The target is a DUF1834 family protein from Planctomycetota.

Target sequence: MANDGGIIATIEQAMADVLKAIQHNAVDVFKTAEPWNYQIFVGEGGLEAFQKYTPFAFPRYMPPTSSSREGDGDLKQVLRFGILIGKESKVKGIARTGSATYLGISKIRDLVIAALDSWHPGEGFVCDPFHYITDEVEVDEPNRYALILYFEANLIVV

Starting binder sequence: SKYDKALEIMEKALETYDSLSEEEKKKVRDALIEGGPVDTVDHAYHFASEEEKKTPEYQRADSILDRVVEKIFQ

Folding the sequences together gives this model.
Amino acid sequence: MANDGGIIATIEQAMADVLKAIQHNAVDVFKTAEPWNYQIFVGEGGLEAFQKYTPFAFPRYMPPTSSSREGDGDLKQVLRFGILIGKESKVKGIARTGSATYLGISKIRDLVIAALDSWHPGEGFVCDPFHYITDEVEVDEPNRYALILYFEANLIVV
Amino acid sequence: SKYDKALEIMEKALETYDSLSEEEKKKVRDALIEGGPVDTVDHAYHFASEEEKKTPEYQRADSILDRVVEKIFQ
């Protein structure tokens, strides 16, 4: 961990490993789960990625726009990550909503939250557990749907 | 092949769909998705190797699903 690309890259990989391991009814949820790489989405919109990587999960560090200080004057720092999840299907609508047995992004979202809410990346990380904050729609098309889910943890300043 | 049951179900649906009542049509659409051929073939679309996707068995299943989508899931 310490010397292999810094804490941010290590957390991205740790999240990707958790996401890759998610199963539903003993079947992997994601074909692709790896840290975000700009070459995955050659061109804006990421349409080529759906054919190649779907269903996918791509964690990426997304720092907050400002720092805050606690009441005792210490700088409070937040580790904020976005996880882009996406799926496509030939049947219109089911990539988003699914059904009782077909996993749409709506249910996959719940599985990701269950895996990463209150999750700690393990020994060597001086932060509190991550928690789910909110999500945003990134792609909403008849055959393709994608969300970005935000998770945060506080750095523990010693 | 692992697609045989999915193909049988989809082919029967394509044959009979137009003669069904609207209630029966909804039941067929639900059955195609819920643990049915849409799950089987859509999973293979996402997870099958490039080698498997070149097999005639996969290509027939994928093609039949395209026809099911066009006729039944408009």
């Amino acid at each position: 961990m310490a010397n292999d690309g810094g804490i941010i890259a290590t957390i991205e990989q740790a999240m990707a490993d958790v996401l890759k391991a998610i199963q539903h009814n003993a079947v992997d949820v994601f074909k692709t789960a790896e840290p975000w790489n700009y070459q995955i989405f050659v061109g804006e919109g990421g349409l080529e990625a759906f054919q190649k990587y779907t269903p996918f999960a791509f964690p990426r560090y997304m720092p907050p726009t400002s720092s805050s200080r606690e009441g005792d004057g210490d700088l409070k720092q937040v580790l904020r990550f976005g996880i882009l999840i996406g799926k496509e299907s030939k049947v219109k609508g089911i990539a988003r909503t699914g059904s009782a047995t077909y996993l749409g992004i709506s249910k996959i979202r719940d599985l990701v939250i269950a895996a990463l809410d209150s999750w700690h990346p393990g020994e060597g990380f001086v932060c509190d557990p991550f928690h789910y904050i909110t999500d945003e729609v990134e792609v909403d098309e008849p055959n393709r749907y994608a969300l970005i889910l935000y998770f945060e943890a506080n750095l523990i300043v010693v | 092949s692992k697609y045989d049951k999915a193909l049988e179900i989809m082919e029967k649906a394509l044959e009979t769909y137009d003669s069904l009542s609207e209630e029966e049509k909804k039941k067929v659409r639900d059955a195609l998705i819920e643990g049915g051929p849409v799950d089987t073939v859509d999973h293979a679309y996402h997870f099958a190797s490039e080698e498997e996707k070149k097999t005639p068995e996969y290509q027939r299943a994928d093609s039949i699903l395209d026809r099911v989508v066009e006729k039944i899931f408009q």

None of these binders has been made or tested, and all structures and effects on binding are computed predictions.

Trial 1. What does I33E/H46Y do to the starting binder? Its Ile33, in helix 2, only grazes the target, while His46, in helix 3, rests against target Thr54, Pro55 and Glu88 and hydrogen-bonds to the Glu88 backbone.

Prediction: The pair is expected to reduce affinity and is not kept. The variant cannot be placed reliably on the target, so neither substitution can be singled out.

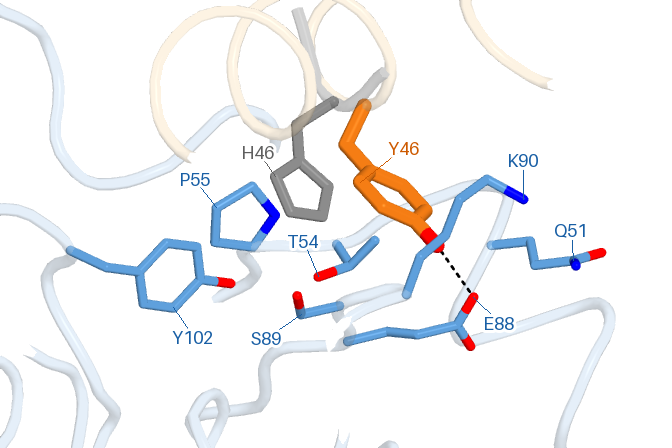
H46Y, with the old side chain in gray, the new one in orange and target residues, including Thr54, Pro55 and Glu88, in blue. The close-ups each come from a single predicted structure, whose polar contacts are dashed; the text counts only contacts that most of the models share.

Trial 2. How does H43Y/F47R in helix 3 fare? Binder His43 brushes target Val27, and binder Phe47 lies against target Asp28, Phe30, Lys31 and Pro55.

Prediction: It is predicted to be very damaging, and the starting design stays. No dependable complex emerges. A flexible, charged arginine may replace the aromatic ring poorly, though the tyrosine could contribute too.

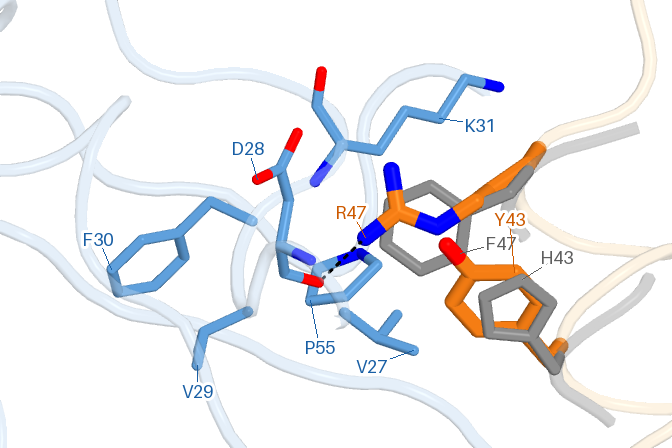
H43Y/F47R beside target residues Val27 to Lys31 and Pro55.

Trial 3. What about F47W alone, which enlarges the ring that meets target Asp28, Phe30, Lys31 and Pro55?

Prediction: Tryptophan is predicted to be tolerated, with no clear gain, so Phe47 stays. The new ring keeps the same partners, while nearby binder His46 trades its contact with target Pro55 for a hydrogen bond to Lys31. The patch appears to accept either aromatic group.

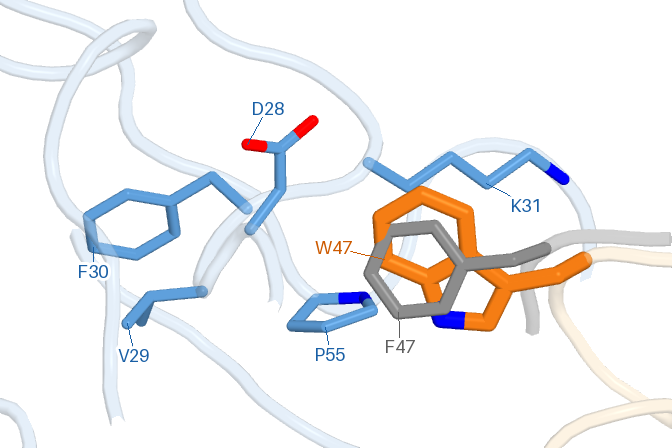
F47W with target Asp28, Phe30, Lys31 and Pro55.

Trial 4. What follows from H46D/F47R, which puts charges in place of the neighboring binder rings that both touch target Pro55?

Prediction: Affinity is expected to fall, and the pair is dropped. Binder Asp46 hydrogen-bonds to target Thr54 and forms a salt bridge with Lys87, but lacks the contacts with Pro55 and Glu88. Binder Arg47 hydrogen-bonds to the backbone of target Asp28 and Val29. These polar links probably fail to make up for the lost ring packing.

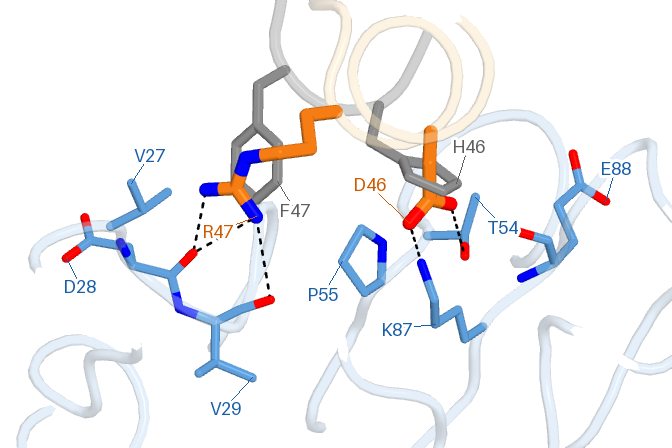
H46D/F47R among target Asp28, Val29, Thr54, Pro55, Lys87 and Glu88.

Trial 5. What is the effect of H46F/D66P? Binder His46 hydrogen-bonds to the backbone of target Glu88, and binder Asp66, in helix 5, forms a salt bridge with target Lys90.

Prediction: This combination is expected to reduce affinity sharply and is set aside. Its position on the target is uncertain. Phenylalanine cannot make histidine's side-chain hydrogen bond, and proline both removes a charge and may distort helix 5, so either could be responsible.

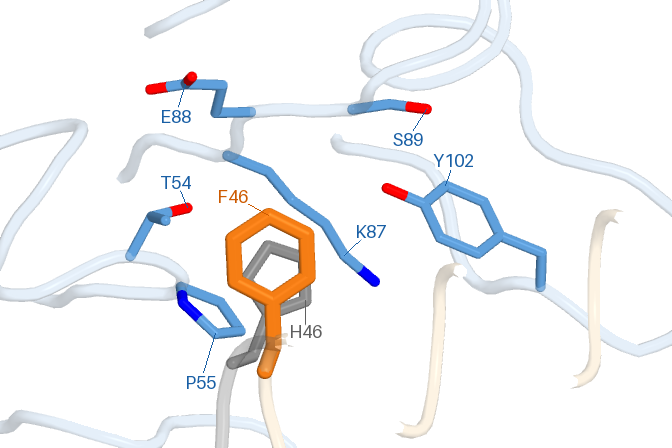
H46F near target Thr54, Pro55, Lys87 and Glu88.

Trial 6. How does H46D/F47Y compare? It replaces the histidine beside target Thr54 and Glu88 and adds a hydroxyl to the ring beside target Phe30.

Prediction: The pair is predicted to be damaging and is not adopted. Binder Asp46 pairs with target Lys87. Binder Tyr47 still touches target Pro55 and hydrogen-bonds to the Asp28 and Val29 backbone, but loses Phe30 and Lys31. Again, polar bonds seem a poor exchange for close packing.

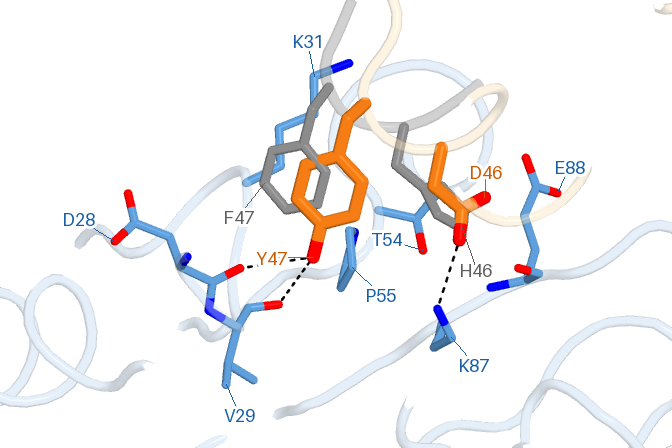
H46D/F47Y with target Asp28, Val29, Pro55 and Lys87.

Trial 7. What happens with H46D/D62I? Besides the histidine at target Thr54, Pro55 and Glu88, it replaces binder Asp62 in helix 5, a salt-bridge partner of target Lys90.

Prediction: Reduced affinity is expected, leaving the start as the best design so far. Binder Asp46 touches target Pro55 and hydrogen-bonds through its backbone to Lys31, while binder Ile62 hardly reaches target Lys90. Losing the Glu88 contacts, the salt bridge or both may explain the result.

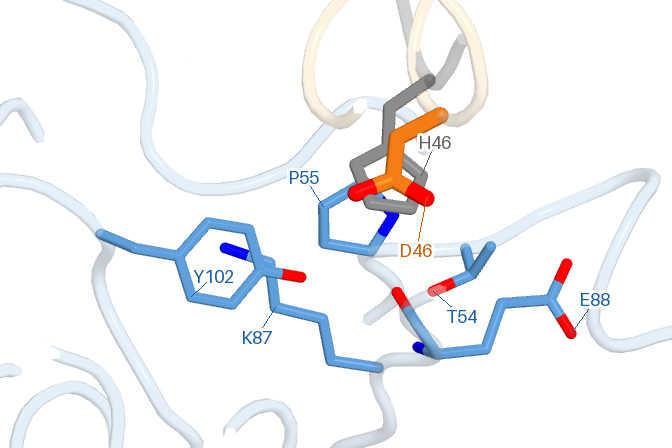
H46D beside target Thr54, Pro55, Lys87 and Glu88.

Trial 8. What does I33F do on its own? This helix 2 isoleucine makes only glancing contact with target Ile94, Ser99, Thr101 and Tyr102.

Prediction: The substitution is predicted to be severely damaging, so Ile33 stays. There is no trustworthy bound structure to show why. A rigid, bulkier ring may not fit here, since light contact need not mean spare room.

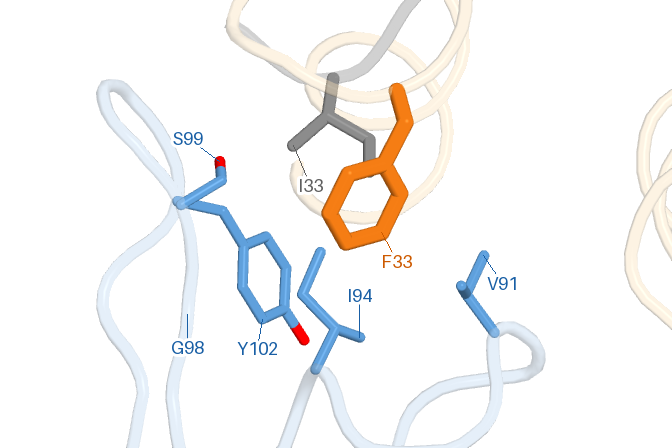
I33F among target Val91, Ile94, Ser99 and Tyr102.

Trial 9. What comes of Y45E in helix 3, where binder Tyr45 leans on target Glu88 and hydrogen-bonds to it?

Prediction: Y45E is expected to enhance affinity and gives the best design so far. Glu45 lies against target Lys90 instead, and binder His46 loses its packing with target Glu88. An acidic side chain probably suits the positive lysine well enough to outweigh those losses.

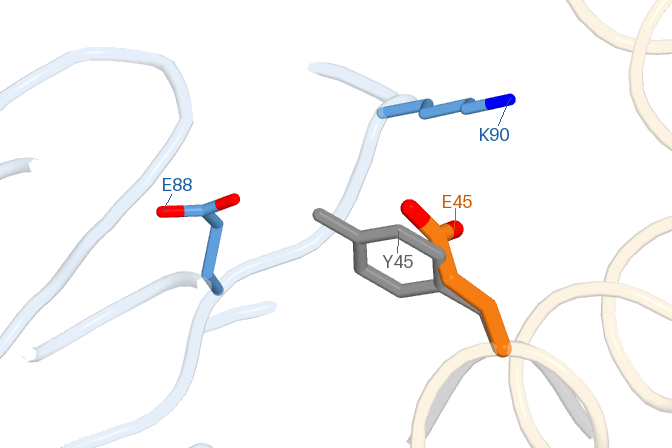
Y45E with target Glu88 and Lys90.

Trial 10. With Glu45 in place, how does D39H/F73V fare? Binder Asp39, in helix 3, now only skims target Thr101 and Tyr102, and binder Phe73, in the terminal loop, touches target Val91.

Prediction: Little change in affinity is expected, and the pair is not carried forward. His39 rests on target Thr101 and hydrogen-bonds to its backbone, and the smaller Val73 still reaches target Val91. Binder Val38 and Leu65 lose their contacts with target Val91 and Lys90, respectively, so gains and losses may cancel.

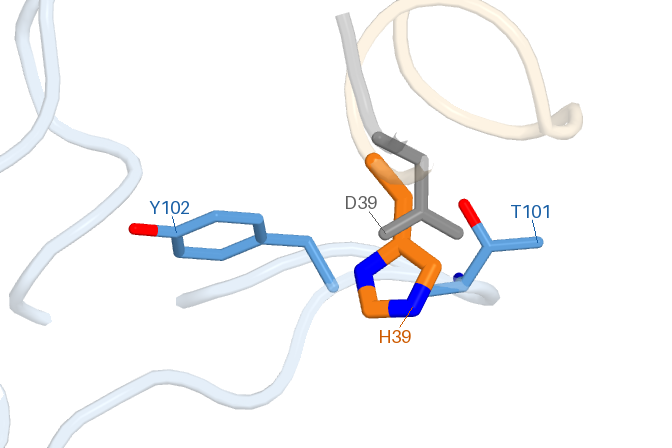
D39H next to target Thr101 and Tyr102.

Trial 11. What if D39E/D42E lengthens two acidic side chains on helix 3? Binder Asp39 is just within reach of target Thr101 and Tyr102, while binder Asp42 hydrogen-bonds to target Ser89 and Tyr102 and lies against the latter.

Prediction: The pair is predicted to be advantageous and joins Y45E in the best design so far. Glu39 hydrogen-bonds to target Thr101 and fits against it and Tyr102. Glu42 keeps the aspartate's bonds, adding packing with target Ser89 and a hydrogen bond to the Lys90 backbone. Longer reach with the same charge probably helps, although the two substitutions cannot be separated.

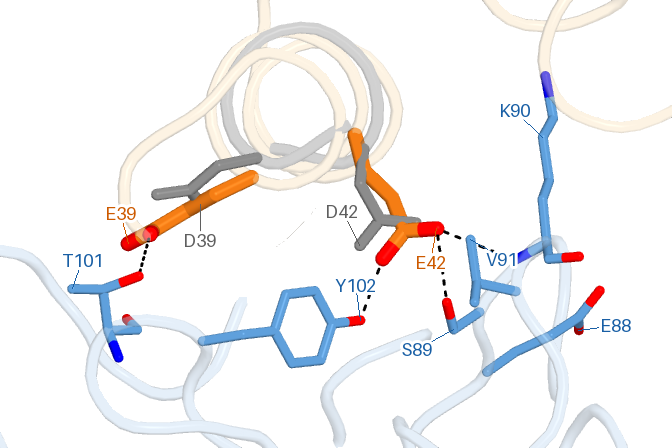
D39E/D42E with target Ser89, Lys90, Thr101 and Tyr102.

Trial 12. What is the result of E42L/F47R? Binder Glu42 hydrogen-bonds to target Ser89, Tyr102 and the Lys90 backbone, and binder Phe47 covers the patch around target Phe30 and Pro55.

Prediction: A large reduction in affinity is expected, so both existing residues stay. The modelled complex is too uncertain to read. Leucine's side chain cannot hydrogen-bond and arginine lacks an aromatic ring, so a polar anchor and a nonpolar one may be lost together.

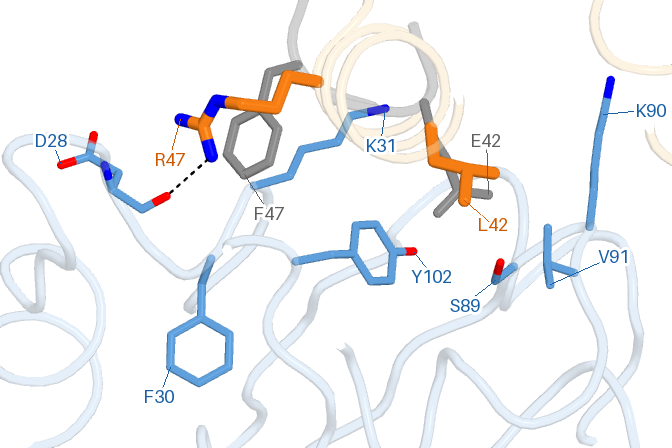
E42L/F47R near target Phe30, Lys31, Ser89, Lys90 and Tyr102.

Trial 13. How does the binder respond to Y3L/G35T? Its Tyr3, in helix 1, has no lasting contact with the target, and the backbone of Gly35, in helix 2, hydrogen-bonds to target Thr101.

Prediction: These substitutions are expected to enhance affinity, and both are carried forward. Leu3 makes no consistent contact and Thr35 only brushes target Thr101, but other binder residues adjust. The Ile33 backbone bonds to target Thr101, Val38 meets target Tyr102, and Glu39 gains a salt bridge with target Lys87, while Glu34 lets go of target Ser99 and Ala100. Helix 2 may settle differently, but the new side chains' own contacts do not explain the gain.

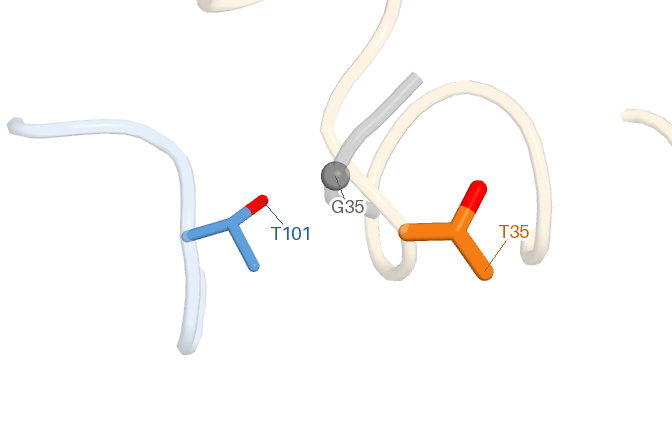
G35T beside target Thr101.

Trial 14. What about E42W/V69L? Binder Glu42 is hydrogen-bonded to target Ser89, Lys90 and Tyr102, and binder Val69, in helix 5, sits against target Lys90.

Prediction: The pair is predicted to be highly damaging and is discarded. No reliable binding arrangement is found. Tryptophan is probably too bulky for this polar site and cannot accept hydrogen bonds as glutamate does, though Leu69 may also play a part.

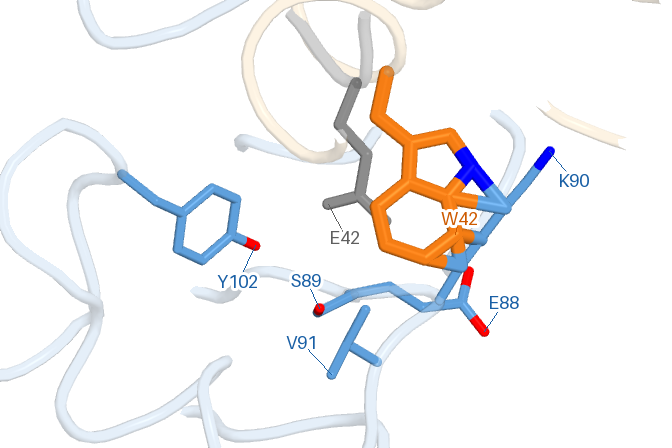
E42W among target Glu88, Ser89, Lys90, Val91 and Tyr102.

Trial 15. What happens when D66N removes the charge from binder Asp66, which forms a salt bridge from helix 5 to target Lys90?

Prediction: Affinity is expected to stay about the same, and Asp66 is retained. Asn66 hydrogen-bonds to the same lysine. This charge may be dispensable because binder Glu45 and Asp62 also lie near target Lys90.

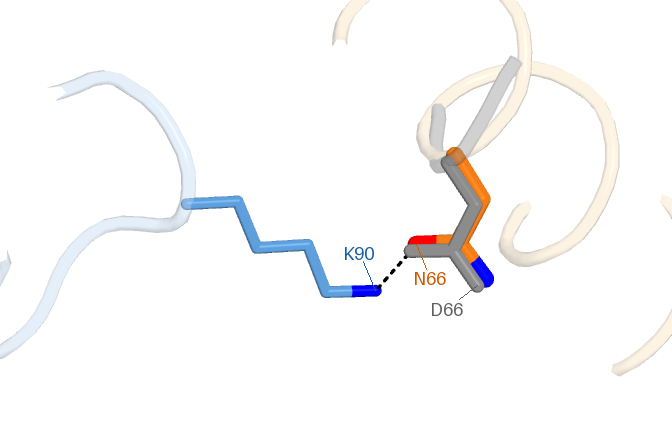
D66N with target Lys90.

Trial 16. What does E42F/H46F do on helix 3? Binder Glu42 bonds to target Ser89, Lys90 and Tyr102, while binder His46 touches target Thr54 and Pro55 and has hydrogen bonds with Lys31 and Glu88.

Prediction: It is expected to reduce affinity greatly and is not kept. The variant's contacts cannot be assigned with confidence. Nonpolar rings at these positions would probably leave polar target groups without partners.

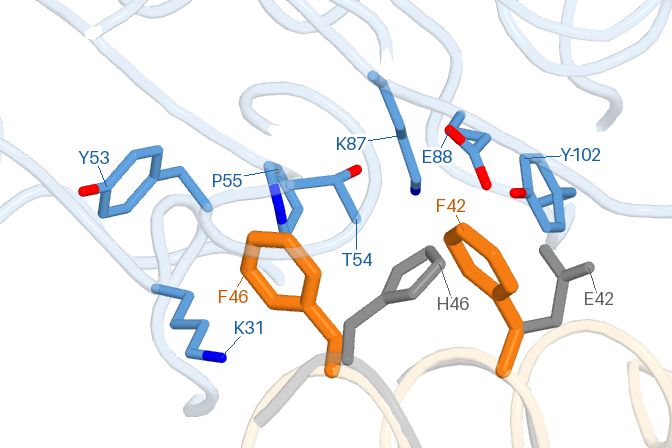
E42F/H46F, laid onto the earlier design's pose, near target Lys31, Thr54, Pro55, Glu88 and Tyr102.

Trial 17. How does E34P/E45P fare? Binder Glu34, in helix 2, now has only faint contact with target Thr101, and binder Glu45, in helix 3, forms a salt bridge with target Lys90.

Prediction: The prolines are predicted to be very damaging, and neither is adopted. The binder has no well-defined position on the target. Proline lacks the backbone hydrogen that a helix uses for bonding, so distorted helices may compound the loss of the salt bridge.

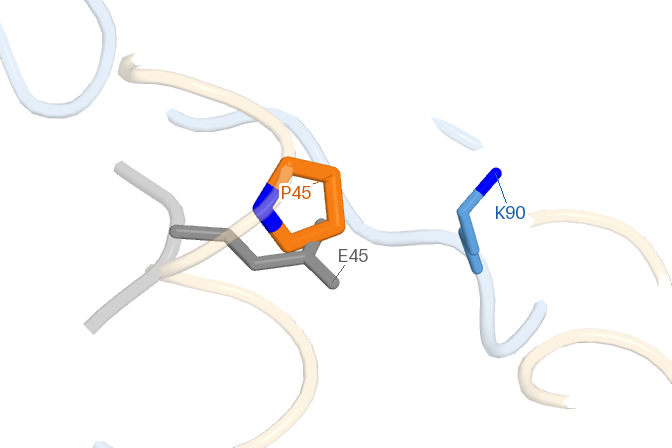
E45P next to target Lys90.

The best design overall is the one from trial 13. It carries Y3L/G35T/D39E/D42E/Y45E, which together are expected to enhance affinity greatly over the start.

Final binder sequence: SKLDKALEIMEKALETYDSLSEEEKKKVRDALIETGPVETVEHAEHFASEEEKKTPEYQRADSILDRVVEKIFQ

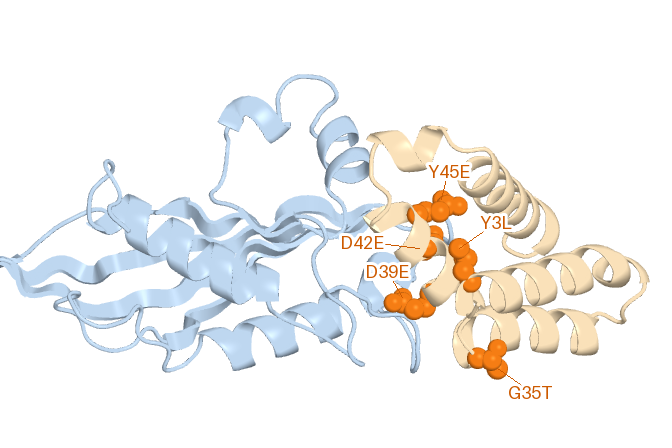
The whole final complex, with the target in pale blue, the binder in pale orange and the side chains that differ from the start as orange spheres.

What does this target want from a binder?

The predictions favor an interface carried by helix 3, with glutamates at binder positions 39, 42 and 45. Glu39 reaches target Lys87, Thr101, Tyr102 and the Leu103 backbone, Glu42 hydrogen-bonds to target Ser89, Tyr102 and the Lys90 backbone, and Glu45 pairs with the charge of Lys90. On the same helix they favor histidine at 46, which combines packing with hydrogen bonding, and phenylalanine or tryptophan at 47, against target Phe30 and Pro55. Binder helix 5 surrounds target Lys90 with acidic Asp62 and Asp66 and nonpolar Leu65 and Val69, although asparagine serves about as well at 66.

The predictions argue against phenylalanine at binder position 33. They also disfavor variants with hydrophobic residues at 42, aspartate, phenylalanine or tyrosine at 46, arginine at 47, or proline within a helix, though each of these appears only alongside another substitution.